The target is a Dabb family protein from Clostridia.

Target sequence: MVKHIILWKLKEEYNTDEVKNGIKEGLEGLMGNIPGLLEISVQTEKLESSTADVMLYSVFEDEAALRGYAVHPSHVEVANSKVRPFTESRYCMDFSE

Starting antibody Fv, numbered sequentially along each chain: VH: DVQLQESGPGLVKPSQSLSLTCSVTGYSDTDEYLESWIRQFPGNKLEWMGYIWDDGYTDFNPSLKSRFSITRDTSKNQFFLKLNSVTTEDTATYYCTRFELGNVIKEFWGQGTSVTVSS VL: DIQLTQTTSSLSASLGDRVTISCRASQDINKYLNWYQQKPDGTVKLLIYYTSYLLSGVPSRFTASGSGRDYSLAISNLEQEDIATYFCQQIYSTPWTFGGGTKLEIK

Computed backbone of the complex, before any changes:
């Protein structure tokens, strides 16, 4: 299994509950539509010690499923409409277990 | 929209290295994309050689083993193919491509450049 | 490596006809299948992305479908400009691979 974890910092003017909920609903709504996607959750509530604003946690059957996700039209739509316009920085960690 | 143009030598001797340049011009509305080299052999068979993503991640066709690499110069909007130790079996038309993951999915191909490997 | 088979290498049809081009993968590719058009002058264009997603600027007379291992491209109301070779491509796993092509001629 392959884990795909992303931490985002939002642009200051877009660090709002509306934007965070859009990211959460958009990405979590991909469940069932992406081949080989096993789990997906978006954490938007954070403790004050956090340096990031939003976290994606996702699990894929294998690396091929993760690469397919990257180019899947449903994911591309969510990424470009709900995520990229509002994010300042992005850190990604992919690993197998 | 972007335009792609391949450039480089049309003739290379066996055992030498082939180097090609893809020049990318025009306008792109996304910073999420991947660029590839694809070749077409005599007889029309297409072979994907490899890609490089916007973040620099690469993957290459195992059939090319360690002979093949892709590099990029973002200051010049160019990316490059290098294929070492060529043989006559590397004779093909070489295409560069760019696949854009913007709000509208787009893919662009160069016109292709013919490369002959011969003594 | 995933092989793609286009069993029809050449196809002749008349203007205004509907034709269907088939592509079969050696394994399930989960709809990660594209269709390309290569004109006689060598220019290549992506027509269909991810089984059925029509690229901008591609005429609506091009449609495509499939799942699992079996995919098809249909062209309705054939026009002279549709003279080309059509290739399928899988992007399910690297190395990405192409079918052998189907050459379409208008008689």
């Amino acid at each position: 299994m392959v884990k795909h974890i992303i931490l985002w910092k939002l642009k200051e003017e877009y660090n709002t509950d509306e934007v965070k909920n859009g990211i959460k609903e958009g990405l979590e709504g991909l469940m069932g539509n992406i081949p080989g996607l096993l789990e997906i959750s978006v954490q938007t509530e954070k403790l004050e010690s956090s340096t990031a604003d939003v976290m994606l946690y996702s699990v894929f059957e294998d690396e091929a499923a993760l690469r397919g996700y990257a180019v899947h039209p449903s994911h591309v739509e969510v990424a470009n409409s709900k995520v990229r316009p509002f994010t300042e920085s992005r850190y990604c960690m992919d690993f197998s277990e | 929209d972007v335009q792609l143009q391949e450039s480089g030598p049309g003739l290379v001797k066996p055992s030498q290295s082939l180097s090609l340049t893809c020049s990318v011009t025009g306008y792109s509305d996304t910073d999420e994309y991947l660029e590839s080299w694809i070749r077409q052999f005599p007889g029309n068979k297409l072979e994907w050689m490899g890609y490089i993503w916007d973040d620099g991640y690469t993957d290459f066709n195992p059939s090319l083993k360690s002979r093949f690499s892709i590099t990029r110069d973002t200051s010049k909007n160019q990316f490059f193919l290098k294929l070492n130790s060529v043989t006559t079996e590397d004779t093909a038309t070489y295409y560069c491509t760019r696949f854009e993951l913007g709000n509208v999915i787009k893919e662009f191909w160069g016109q292709g450049t013919s490369v002959t490997v011969s003594s | 490596d995933i092989q793609l088979t286009q069993t029809t290498s050449s196809l002749s049809a008349s203007l205004g006809d509907r034709v269907t081009i088939s592509c079969r993968a050696s394994q399930d590719i989960n709809k990660y299948l594209n269709w390309y058009q290569q004109k006689p002058d060598g220019t290549v264009k992506l027509l269909i992305y991810y089984t059925s997603y029509l690229l901008s600027g591609v005429p609506s007379r091009f449609t495509a479908s499939g799942s699992g291992r079996d995919y098809s491209l249909a062209i309705s109301n054939l026009e002279q400009e549709d003279i080309a070779t059509y290739f399928c491509q899988q992007i399910y796993s690297t190395p990405w691979t192409f079918g052998g092509g189907t050459k379409l001629e208008i008689k």

All structures and effects on binding are computed estimates, and none has been tested experimentally.

## Mutant 1: heavy Y51N

The replacement shrinks heavy Y51, a CDR-H2 residue with no stable target contact. The mutant ranks lower than its parent, the starting design, and is dropped. The asparagine makes no stable contact either, and new contacts elsewhere do not explain the loss.

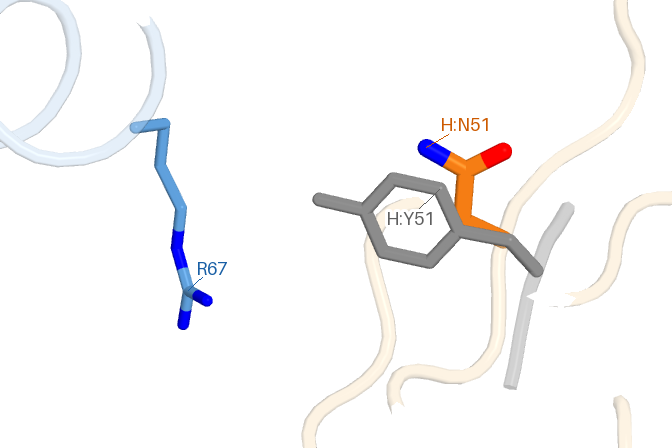
Heavy Y51N near target R67, with the old side chain gray, the new one orange and the target blue. Throughout, dashed lines are the polar contacts of just the one model drawn; the discussion ignores those that don't recur across predictions.

## Mutant 2: heavy D31F, light Y50F

Heavy D31 in CDR-H1 has no lasting contact, while light Y50 in CDR-L2 hydrogen-bonds to target H72 and lies against H72 and P73. The ranking is essentially unchanged, so the parent stays. Light F50 keeps the packing without the hydrogen bond, and heavy F31 reaches target R84. The hydroxyl may be dispensable, or the changes may cancel.

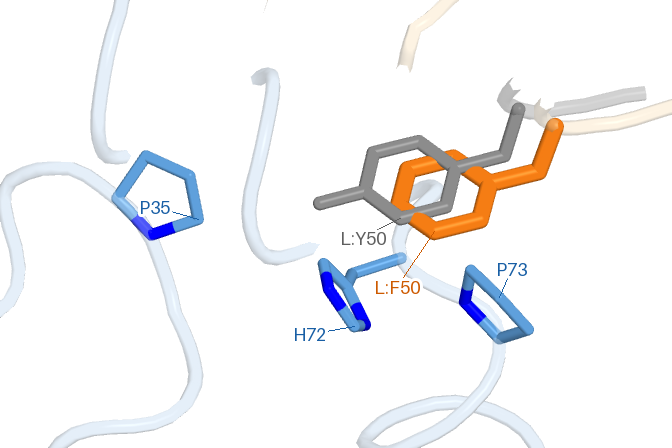
Light Y50F with target P35, H72 and P73.

## Mutant 3: heavy Y57E, heavy I105F

Heavy Y57 in CDR-H2 rests on target R67, and heavy I105 in CDR-H3 on V76. Replacing both brings a predicted loss. Heavy F105 adds target P73, but heavy E57 forms no stable contact, despite a charge that complements arginine. Losing the ring against R67 may be the cost.

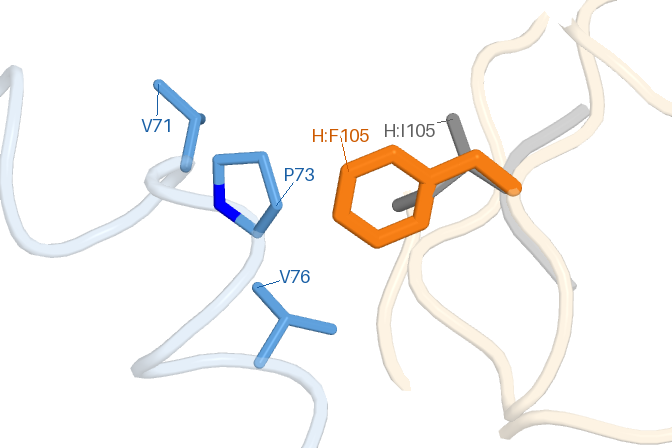
Heavy I105F with target V71, P73 and V76.

## Mutant 4: heavy D31G, light Y50R

This pair removes the side chain of heavy D31, which lacks a firm contact, and puts a charge in place of light Y50's ring on target H72 and P73. It ranks far lower, with no reliable binding pose. Arginine may suit that patch poorly, though glycine could also loosen CDR-H1.

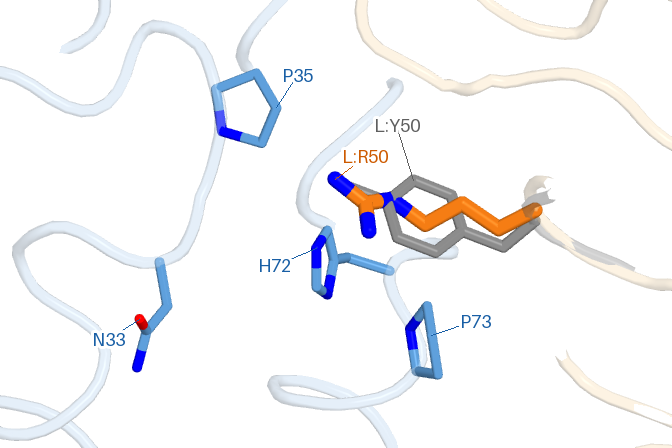
Light Y50R, overlaid on the parent's pose, with target P35, H72 and P73.

## Mutant 5: heavy Y57T, light Y32F

Heavy Y57 gives up the ring that meets target R67, and light Y32, lying on P35 and H72 from CDR-L1, gives up its hydroxyl. The predicted loss is large, and the complex cannot be placed with confidence. Either replacement could be responsible.

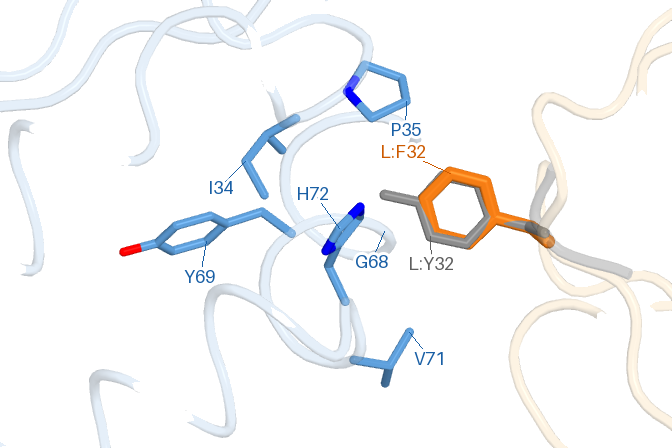
Light Y32F with target P35, G68, V71 and H72.

## Mutant 6: heavy F99L, light L55I

Heavy F99 in CDR-H3 only grazes target V71, and light L55 in CDR-L2 has no regular contact. The result is a large predicted gain, making this mutant the parent. Neither new residue holds the target, but heavy E32 now packs against target R84 and heavy I105 against P73. The benefit is probably indirect, perhaps from better seating of the loops, and cannot be assigned to one replacement.

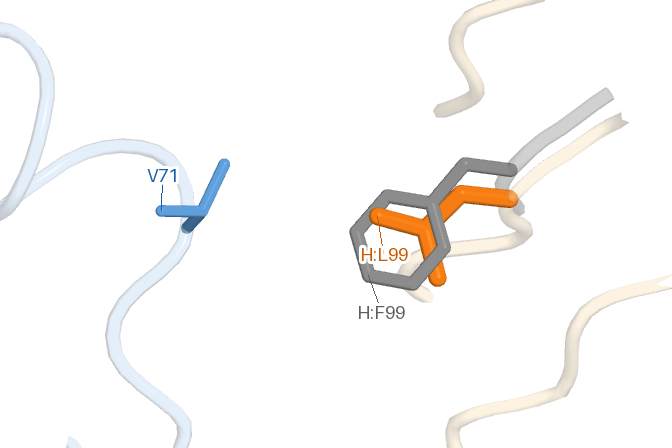
Heavy F99L with target V71.

## Mutant 7: heavy L101V

In the new parent, heavy L101 in CDR-H3 contacts target V76 and hydrogen-bonds through its backbone to N80. Shortening it ranks far lower. Valine touches target V71 instead, and light Y32 loses its contact there. Other contacts appear, but leucine's reach seems important for positioning this loop.

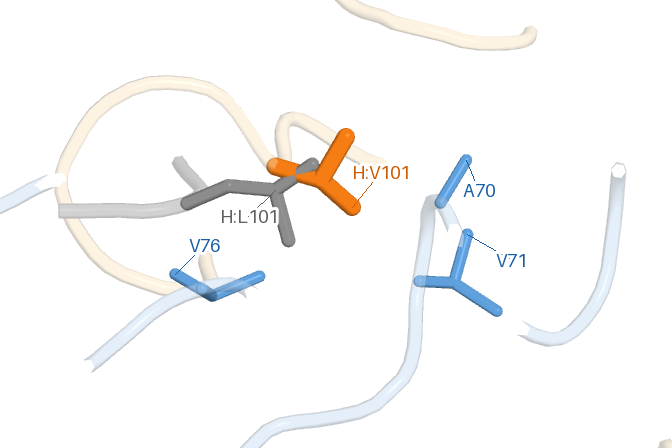
Heavy L101V with target A70, V71 and V76.

## Mutant 8: light Y32N, light Y50I

Light Y32 now lies against target P35, G68, V71 and H72, with a hydrogen bond to the G68 backbone, while light Y50 holds H72 and P73. Replacing both rings produces a large predicted loss and no trustworthy pose. The smaller side chains probably cannot cover this surface.

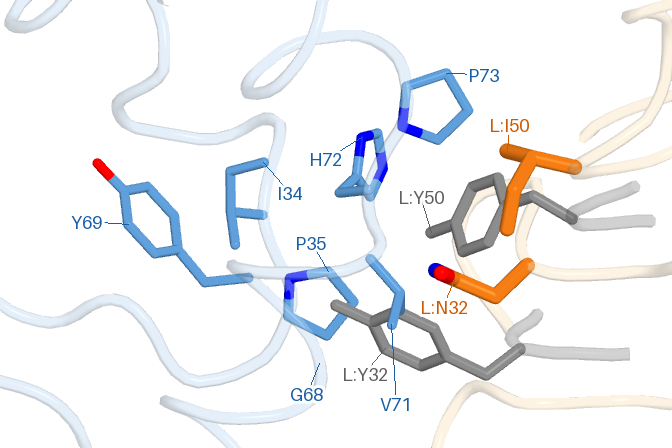
Light Y32N and Y50I with target P35, G68, V71, H72 and P73.

## Mutant 9: light Y32L, light Y50I

The same tyrosines flanking target H72 both become aliphatic. This mutant also ranks far below the parent, its pose uncertain. Hydrophobicity alone appears insufficient where the parent offers flat rings and hydrogen bonds.

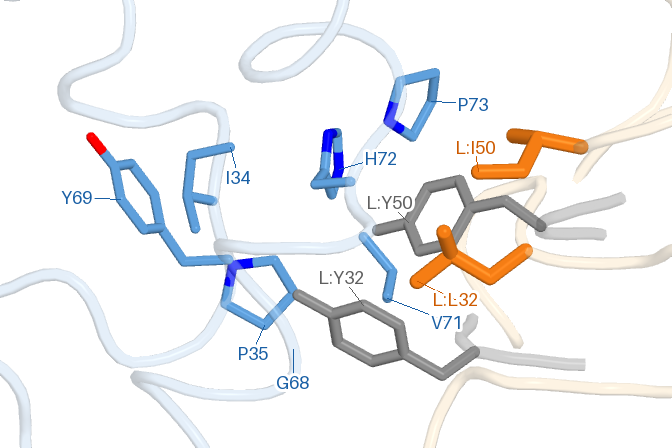
Light Y32L and Y50I with target P35, G68, V71, H72 and P73.

## Mutant 10: heavy W53M

Heavy W53 in CDR-H2 covers target A70 and V71. Methionine brings a predicted loss. It finds no stable contact, and light Y32 slips off target V71. These small helical side chains likely pair better with a broad, rigid ring than with a flexible chain.

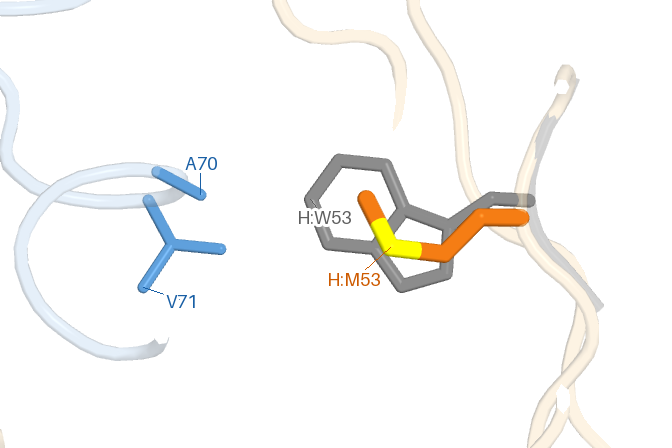
Heavy W53M with target A70 and V71.

## Mutant 11: heavy L101Q, light Y32L

Heavy L101, on target V76 and N80, turns polar, while light Y32 loses the ring spanning P35 to H72. The mutant ranks much lower and has no dependable pose. Both replacements remove nonpolar packing surfaces, so either could explain it.

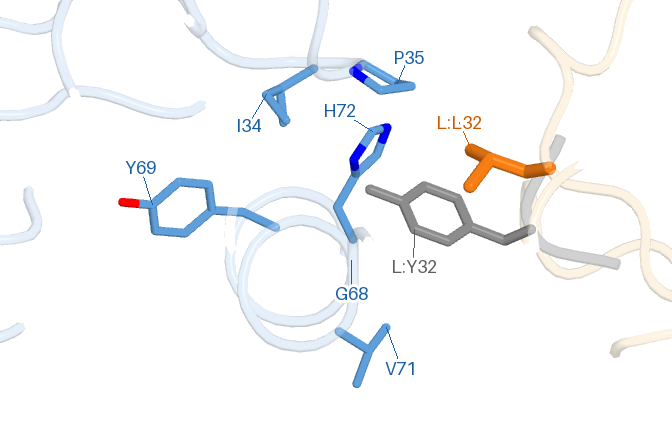
Light Y32L with target P35, G68, V71 and H72.

## Mutant 12: heavy N103D, light N30G

Heavy N103 in CDR-H3 brushes target N80 and S81, and light N30 in CDR-L1 sits against P35. A predicted loss follows. Aspartate only skims N80, and glycine keeps little contact with P35. The lost packing or the added charge may be to blame.

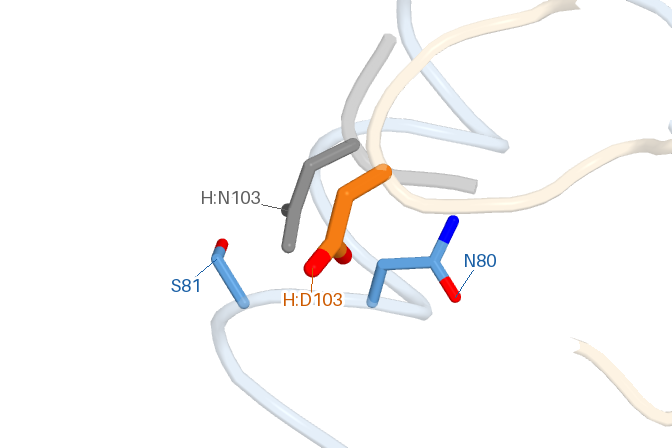
Heavy N103D with target N80 and S81.

## Mutant 13: heavy L34Y, heavy N103D

Heavy L34 in CDR-H1 lightly touches target V71, as heavy N103 does N80 and S81. Here the predicted loss is large. Both new residues remain marginal contacts, while light Y49 gains packing on target V71 and light Y32 loses it. The bulkier ring may disturb this region, although aspartate could contribute.

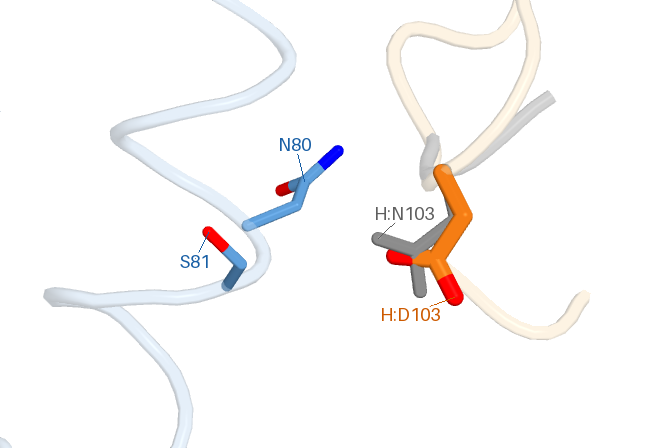
Heavy N103D with target N80 and S81.

## Mutant 14: light N30R, light Y53M

Light N30 contacts target P35, and light Y53 in CDR-L2 contacts P73. The mutant ranks higher and becomes the parent. Arginine keeps P35 and reaches target E61 to form a salt bridge, whereas methionine only grazes P73. The charge pair is the likelier source of the gain, though it is not tested alone.

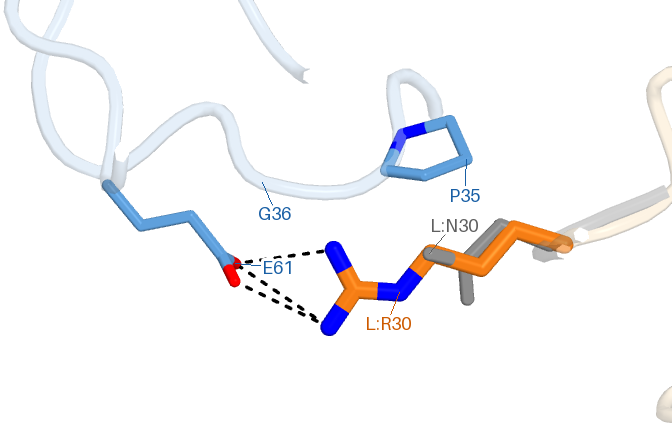
Light N30R with target P35, G36 and E61.

## Mutant 15: heavy N103K, heavy I105A

Heavy N103 is at the fringe of target N80 and S81, while heavy I105 lies on P73 and V76. Replacing them gives a large predicted loss. Lysine scarcely meets N80, and alanine has no lasting contact. Uncovering the nonpolar patch is a plausible cause, though the added charge may also matter.

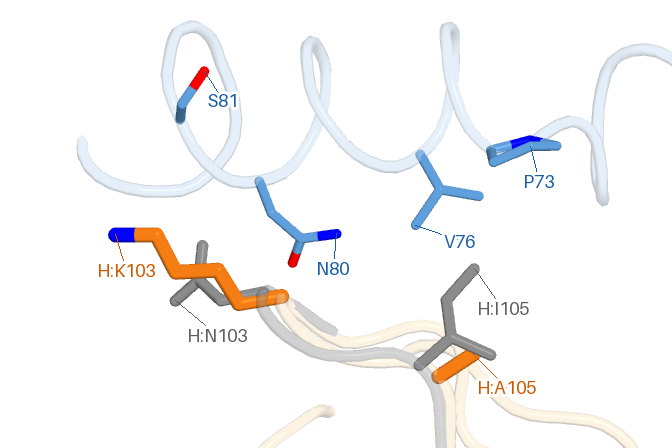
Heavy I105A and N103K with target P73, V76, N80 and S81.

## Mutant 16: light Y49W, light Y50F

Framework residue light Y49 hydrogen-bonds to the target V71 backbone, light Y50 does so to H72, and both rest on P73. The mutant ranks far lower. The new rings retain only P73, while heavy I105 loses P73 and light Y32 loses V71. Since light Y50F appeared in a neutral mutant, suspicion falls on the bulky tryptophan, or on removing both hydroxyls together.

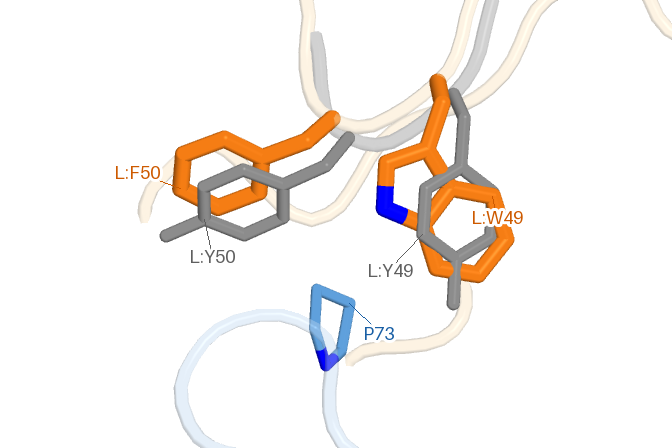
Light Y49W and Y50F with target P73, the parent overlaid on the mutant's pose.

## Mutant 17: heavy E32Y

Heavy E32 in CDR-H1 packs against target R84 and forms a salt bridge with it. Tyrosine yields a predicted gain and is carried forward. It hydrogen-bonds to target H75 and the A70 backbone, and nestles against H75, V76, A79 and R84. Heavy D31 takes over the salt bridge, and heavy L101 adds target V71, although heavy I105 leaves P73. The ring probably helps by filling this surface while a neighbor preserves the charge pairing.

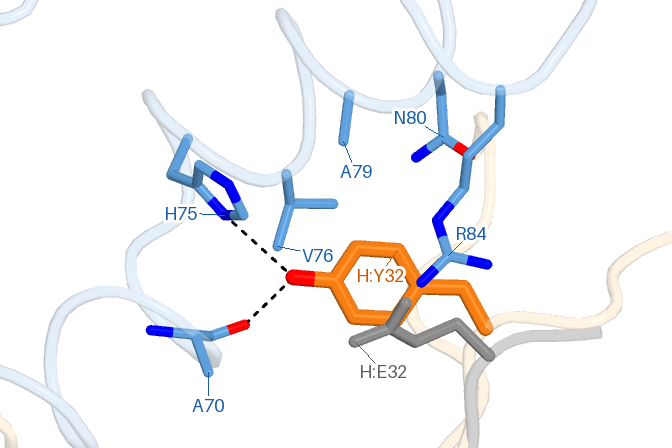
Heavy E32Y with target A70, H75, V76, A79 and R84.

## Mutant 18: heavy Y57W

This replacement enlarges the ring of heavy Y57 on target R67. The ranking is about level, and the parent is kept. Tryptophan retains R67, suggesting that either ring serves. New links to target R84, a salt bridge from heavy D54 and a backbone hydrogen bond from heavy D31, bring no clear benefit.

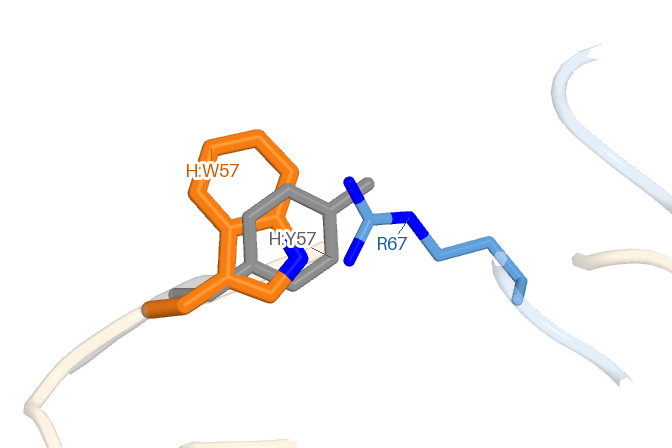
Heavy Y57W with target R67.

## What the predictions favor

Mutant 17 is the best design, with a confidently modeled interface and a large predicted gain over the start. It carries heavy E32Y and F99L, and light N30R, Y53M and L55I.

Final sequence: VH: DVQLQESGPGLVKPSQSLSLTCSVTGYSDTDYYLESWIRQFPGNKLEWMGYIWDDGYTDFNPSLKSRFSITRDTSKNQFFLKLNSVTTEDTATYYCTRLELGNVIKEFWGQGTSVTVSS VL: DIQLTQTTSSLSASLGDRVTISCRASQDIRKYLNWYQQKPDGTVKLLIYYTSMLISGVPSRFTASGSGRDYSLAISNLEQEDIATYFCQQIYSTPWTFGGGTKLEIK

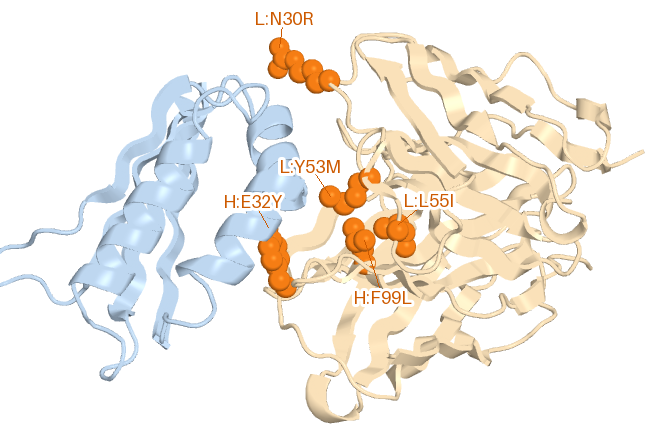
The final complex, with the target pale blue, the binder pale orange and the changed side chains as orange spheres.

The predictions favor aromatic cover of the target surface from A70 to V76. That means tyrosines at light 32, 49 and 50 around target V71, H72 and P73, tryptophan at heavy 53 over A70 and V71, and tyrosine at heavy 32 against H75. Heavy 57 suits tyrosine or tryptophan on target R67. Heavy L101 and I105 supply nonpolar reach to target V76, while the CDR-H3 backbone bonds to N80. At the edges, complementary charges fit: light R30 with target E61, and heavy D31 with R84.

The models argue against stripping the central rings, shortening the nonpolar CDR-H3 contacts, or adding bulk at heavy 34 or light 49 or charge at heavy 103, though much of this evidence comes from paired replacements. Residues with little direct contact also deserve care, with the predictions favoring heavy Y51 and the pairing of heavy L99 with light I55.